# Fitting a nanobody to a helical face of Sulba_0188

The site on the bacterial UPF0102 protein Sulba_0188 posed a mixed chemical problem. Its helix and neighbouring loops interleaved nonpolar side chains with polar and basic ones, so a binder had to cover oily patches without stranding a charge. All structures and binding outcomes here were computed, not measured.

Target sequence: MSVKIGKEAEERACAYLEDEGYAILERNFYSKFGEIDVIALKESTLHFCEVKYSKRYDPIVRITPAKMQKIIKTIHYYLLTHKTRYDYQMDAILITNEKIEIIKNISY

Starting nanobody: EVQLVESGGGLVQAGESLRLSCAASGSTSGIFLSGWYRQPPGKQREGVAAIFEGDDTIYAESVKGRFAISKANAKNTVYLQMNSLRPEDTAVYYCKVMGLFNQYWGQGTQVTVSS

Backbone model:
Amino acid sequence: MSVKIGKEAEERACAYLEDEGYAILERNFYSKFGEIDVIALKESTLHFCEVKYSKRYDPIVRITPAKMQKIIKTIHYYLLTHKTRYDYQMDAILITNEKIEIIKNISY
Amino acid sequence: EVQLVESGGGLVQAGESLRLSCAASGSTSGIFLSGWYRQPPGKQREGVAAIFEGDDTIYAESVKGRFAISKANAKNTVYLQMNSLRPEDTAVYYCKVMGLFNQYWGQGTQVTVSS
């Protein structure tokens, strides 16, 4: 995915989340373990979001075990370095040319 | 299945130390993250410290420099050394471990710090 397409996908994801009532807390949050594309808050729950662009709709979100571990480590880095009392979950935001969809609870 | 048993809590005076232990039993081979959380009276649970496979550690800012997390892999045990305790450290302390598909919580151990 080109840098321009990736930036456009993240912009669309954030706009969609805001329209759905989420407050965007962070974009492109980095740690020594990995990165989180978007961190958002809705109804006292933190949403750690991975943004996925695809030209064709594919409802199956695949993240390798190694990447999932890096994301989980980065989530816990965020939780421990920010004074937060919110529950959290990990979501994917699937973006196609035609629509945007939130796939909730993609990790444990 | 993994079962976690915390121990080492109690009543101490401000400035004193405690060492918490979390012994894990069962199928522990997939665990890559272990940590300590705490729930102060009347508040939601908050993260305290985490240790990863490979021994990297992370601490909440409020405990950094006072608390130390460690593990003894041969004993399947995670420790939290808590030094220079303050009344605001009063909480139930919970051990948590995580693999890719599962997470497990202990039942908690009370730590009370009086002034």

Numbering is sequential along each chain, not by an antibody scheme. Each candidate was built on the working design, the best so far.

## The central helix and its flanks

The first candidate carried L33W/K96R. Binder L33 had rested on target H76, and K96 had hydrogen-bonded to target Y88. With these replacements, the target was predicted to find the nanobody a far looser partner. No reliable pose emerged; the two larger side chains may have crowded the interface.

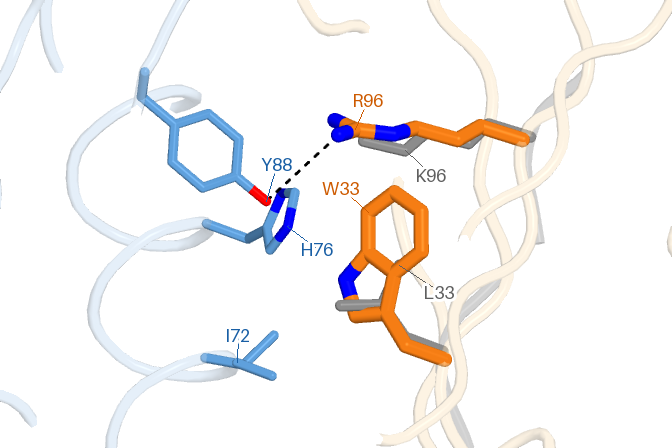
Binder replacements L33W/K96R near target I72, H76 and Y88, with old side chains gray, new ones orange and target residues blue. These views use one predicted model apiece and draw its polar contacts as dashes; a bond that most other predictions lack is treated as absent in the text.

F32W/F52L/I58L altered three nonpolar contacts. Binder F32 had lain against target Q69, I72 and K73, F52 against target F33 and K73, and I58 against target F33, Y77 and L80. Compared with the working design, predicted binding was judged worse. The complex could not be placed confidently, suggesting that shape mattered as well as hydrophobicity.

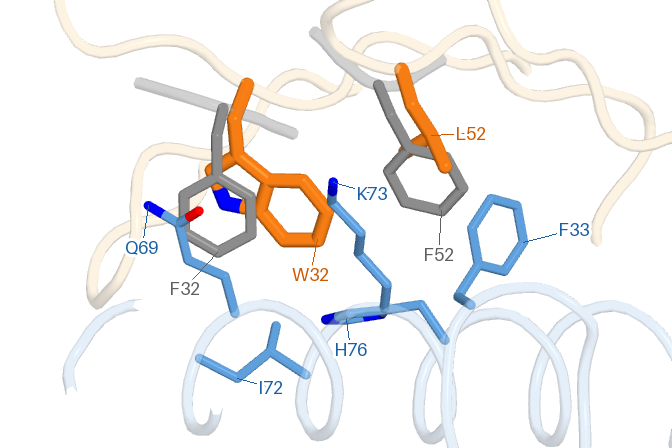
F32W/F52L near target F33, Q69, I72, K73 and H76.

L33S/A50Y/K96A shortened the side chains meeting target H76 and Y88 and enlarged binder A50, which had grazed target L80. The predicted advantage went to the working design. Without a dependable pose, lost contacts could not be distinguished from crowding by the tyrosine.

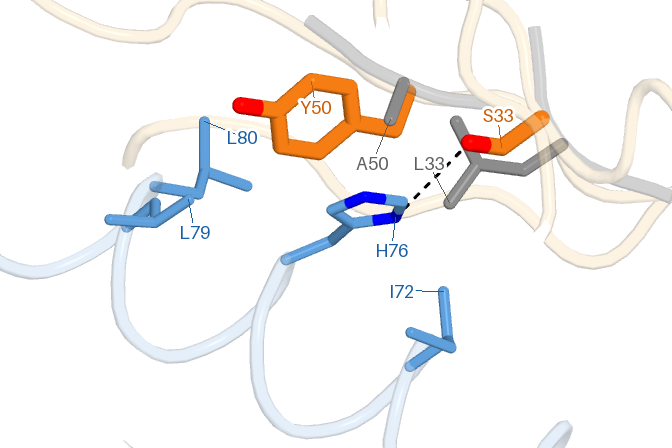
L33S/A50Y near target I72, H76, L79 and L80.

## The CDR3 and CDR2 edges

G99S/F101Y changed two CDR3 residues that had only brushed target Y108. Predicted binding strength grew, and this became the working design. Binder S99 made no persistent contact and Y101 still only brushed Y108, so the contacts did not explain the gain.

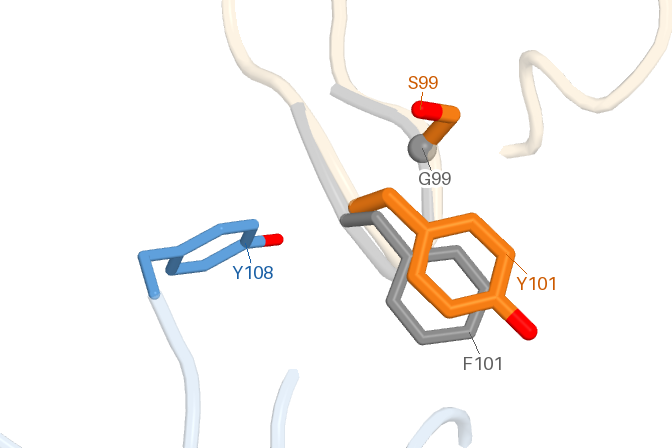
G99S/F101Y beside target Y108.

L33F/A50N/L100F replaced the binder residues at target H76 and L80, along with L100, which had nestled against target P65, M68 and Q69. It yielded a far looser predicted binder with no trustworthy pose. Rigid rings may have fitted poorly where the leucines had sat.

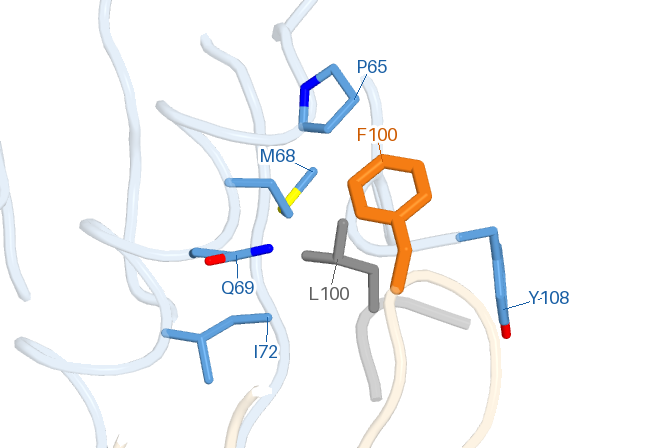
L100F near target P65, M68, Q69, I72 and Y108.

In D56E/I58V/K96L, binder D56 had touched target F33, I58 had covered target F33, Y77 and L80, and K96 had by now been hydrogen-bonding to target H76. Predicted binding improved, and all three replacements were carried forward. The longer E56 reached a salt bridge with target K32, V58 kept the isoleucine's partners, and L96 only skimmed H76. Binder Y37 gained a hydrogen bond to H76, and binder E53 one to target Q69. These polar contacts plausibly helped, although no single replacement could be credited.

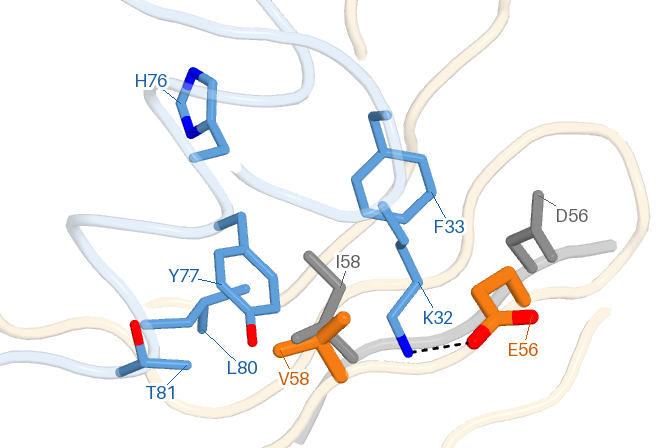
D56E/I58V near target K32, F33, H76, Y77, L80 and T81.

## Around target Q69, K73 and H76

F32Y/S99V/Y101G added a hydroxyl to the ring lying on target Q69, I72 and K73, and changed binder S99 and Y101, both lightly touching target Y108, the latter also P65. So modified, the nanobody was expected to be a looser partner. Binder Y32 kept the ring's contacts, V99 made no steady ones, and G101 grazed Y108. Binder E53 lost its hydrogen bond to Q69, a possible cause.

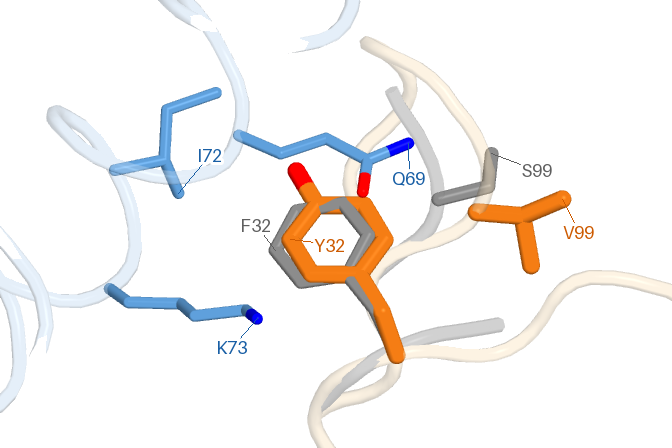
F32Y/S99V near target Q69, I72 and K73.

L33V/A50M/L96G replaced the leucine resting on target H76 and two residues marginally touching target L80 and H76, respectively. Its modelled binding was judged worse. Binder M50 settled against H76 and L80, but V33 merely brushed target K73, G96 had no lasting contact, and the bond from E53 to target Q69 disappeared. The methionine apparently could not offset these losses.

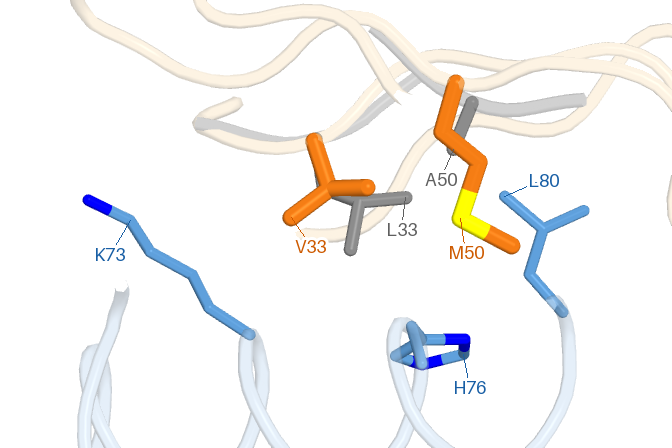
L33V/A50M near target K73, H76 and L80.

F32H/E53P/Y59F changed the ring on target Q69, I72 and K73, the glutamate that hydrogen-bonded to Q69 and salt-bridged K73, and a tyrosine grazing target L80. The prediction favored the working design by a wide margin. Binder H32 barely reached Q69, P53 lay against target F33 and K73 without a charge, and F59 still grazed L80. Binder F52 gained target H76 and Y77, but L100 left target P65 and M68. Losing both nonpolar cover and the charge pair probably contributed.

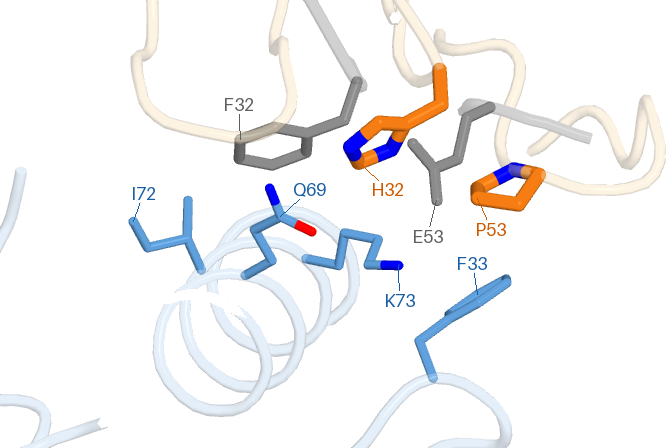
F32H/E53P near target F33, Q69, I72 and K73.

F52G/E53R/L100F removed the ring on target F33 and K73, reversed the charge facing K73, and enlarged the leucine on target P65, M68 and Q69. Predicted binding strength shrank sharply, and no credible pose remained. Repulsion between arginine and lysine was one possible cause among several.

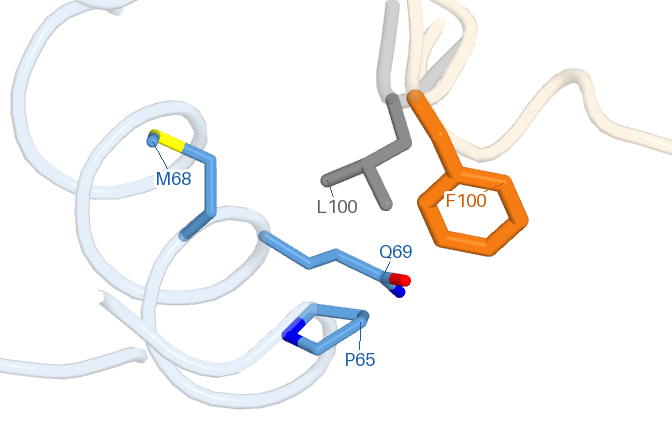
L100F near target P65, M68 and Q69, with the variant laid onto the earlier design's pose.

A50P/E53G/Y101W altered the light contacts with target L80, P65 and Y108 and deleted the carboxylate serving target Q69 and K73. It yielded a looser predicted binder. Binder P50 pressed on L80 and W101 on target S107, while G53 held no steady contact. Binder L33 moved from target H76 to K73, I51 picked up target F33 and H76, and F52 lost F33 and K73. This rearranged packing seemingly did not make up for what was lost.

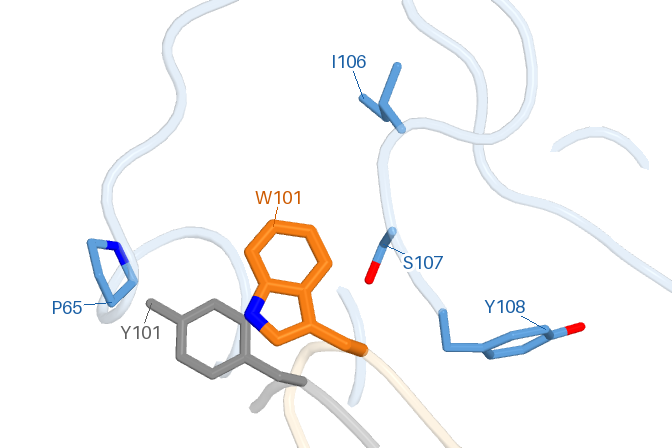
Y101W near target P65, I106, S107 and Y108.

E53D/V58A/Y101R shortened the same acid, trimmed the valine on target F33, Y77 and L80, and replaced the tyrosine skimming target P65 and Y108. Predicted binding held about steady, and the working design was retained. Binder D53 kept the salt bridge to target K73 but not the bond to Q69, A58 touched only Y77, and R101 grazed Y108. Keeping the charge pair may have mattered more than the peripheral packing.

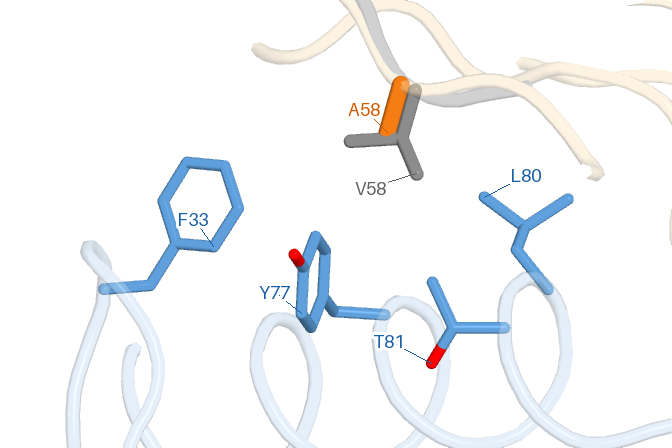
V58A near target F33, Y77, L80 and T81.

F32I/E53K/Y101T replaced the ring on target Q69, I72 and K73, the acid paired with K73, and the tyrosine near target P65 and Y108. With these changes, the target was predicted to find a looser partner. Binder I32 retained Q69 and I72 but lost K73, and T101 only brushed Y108. Binder K53 offered K73 a backbone hydrogen bond, probably a poor substitute for an opposite charge.

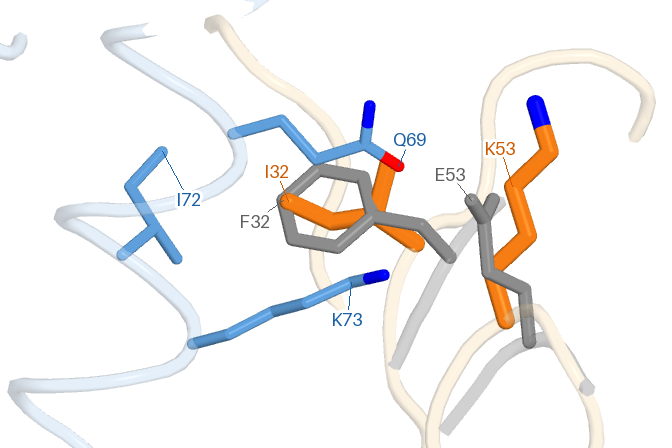
F32I/E53K near target Q69, I72 and K73.

L33E/F52D/E53T put acids in place of the nonpolar residues covering target H76, F33 and K73, and removed the acid already paired with K73. Computed binding was judged far worse, with no convincing pose. Carboxylates are costly to bury, so nearness to a lysine probably did not suffice to make them useful.

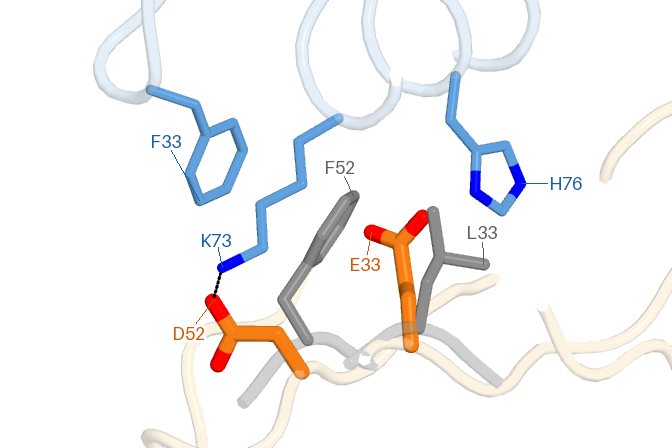
L33E/F52D near target F33, K73 and H76.

## The CDR loops across the site

E53D/L100V/Q103E shortened the acid at target Q69 and K73 and the leucine on target P65, M68 and Q69. It also charged binder Q103, which had hydrogen-bonded to target Y88. The predicted advantage went to the candidate, which became the working design. Binder D53 kept both polar interactions, E103 kept the bond to Y88, and V100 added target Y108 to the leucine's partners. Binder Y101 now rested on Y108 and Y37 on target H76. Since E53D had also appeared in a tie, closer CDR3 seating was a plausible but unisolated explanation.

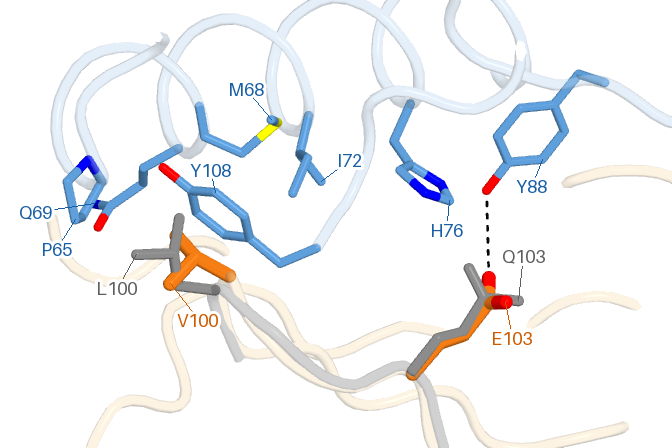
L100V/Q103E near target P65, M68, Q69, I72, H76, Y88 and Y108.

D53N/V58S/Y59P neutralized the acid bound to target Q69 and K73, made the valine on target Y77 and L80 polar, and replaced the tyrosine grazing L80. Predicted binding strength fell steeply, and the nanobody adopted a different pose. Binder N53 hydrogen-bonded to the backbone of target S107, S58 bonded to target Y57 and E101, and binder P59 skimmed target Y57 and P59. Lost charge, lost packing or a proline-distorted strand could each have displaced it.

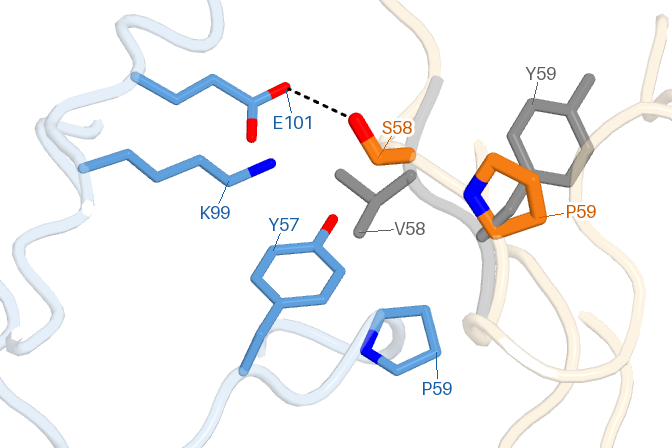
V58S/Y59P near target Y57, P59, K99 and E101, with the old binder laid onto the new pose.

## What the target favored

The best design combined E53D/D56E/I58V/K96L/G99S/L100V/F101Y/Q103E. It was predicted to bind far better than the start, with a moderately confident interface.

Final nanobody: EVQLVESGGGLVQAGESLRLSCAASGSTSGIFLSGWYRQPPGKQREGVAAIFDGDETVYAESVKGRFAISKANAKNTVYLQMNSLRPEDTAVYYCLVMSVYNEYWGQGTQVTVSS

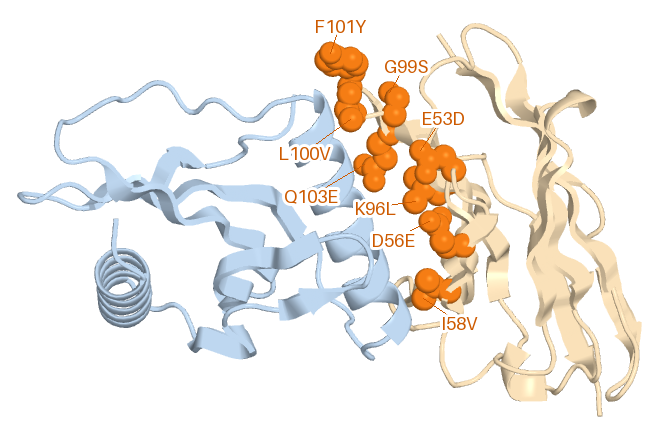
The whole final complex, with the target pale blue, the binder pale orange and side chains differing from the start as orange spheres.

The predictions favored nonpolar cover along the helix: binder F32 on target Q69, I72 and K73, L33 on H76, M98 on I72 and H76, and F52 on target F33 and K73. A compact aliphatic residue suited binder position 100, facing target P65, M68, Q69 and Y108, and position 58, facing target Y77 and L80.

Among the polar contacts, they favored an acid at binder position 53 for target K73 and Q69. Hydrogen bonds also ran from binder Y37 to target H76, E103 to target Y88, and Q44 to the backbone of target R85. Binder E56 ended on target F33 without its earlier salt bridge, and binder K43 remained near the like charge of R85.

Because replacements always came in groups, the cautions are inferences. The predictions disfavored replacing binder F32, L33, A50 or F52, putting phenylalanine at position 100, and leaving position 53 neutral or positive.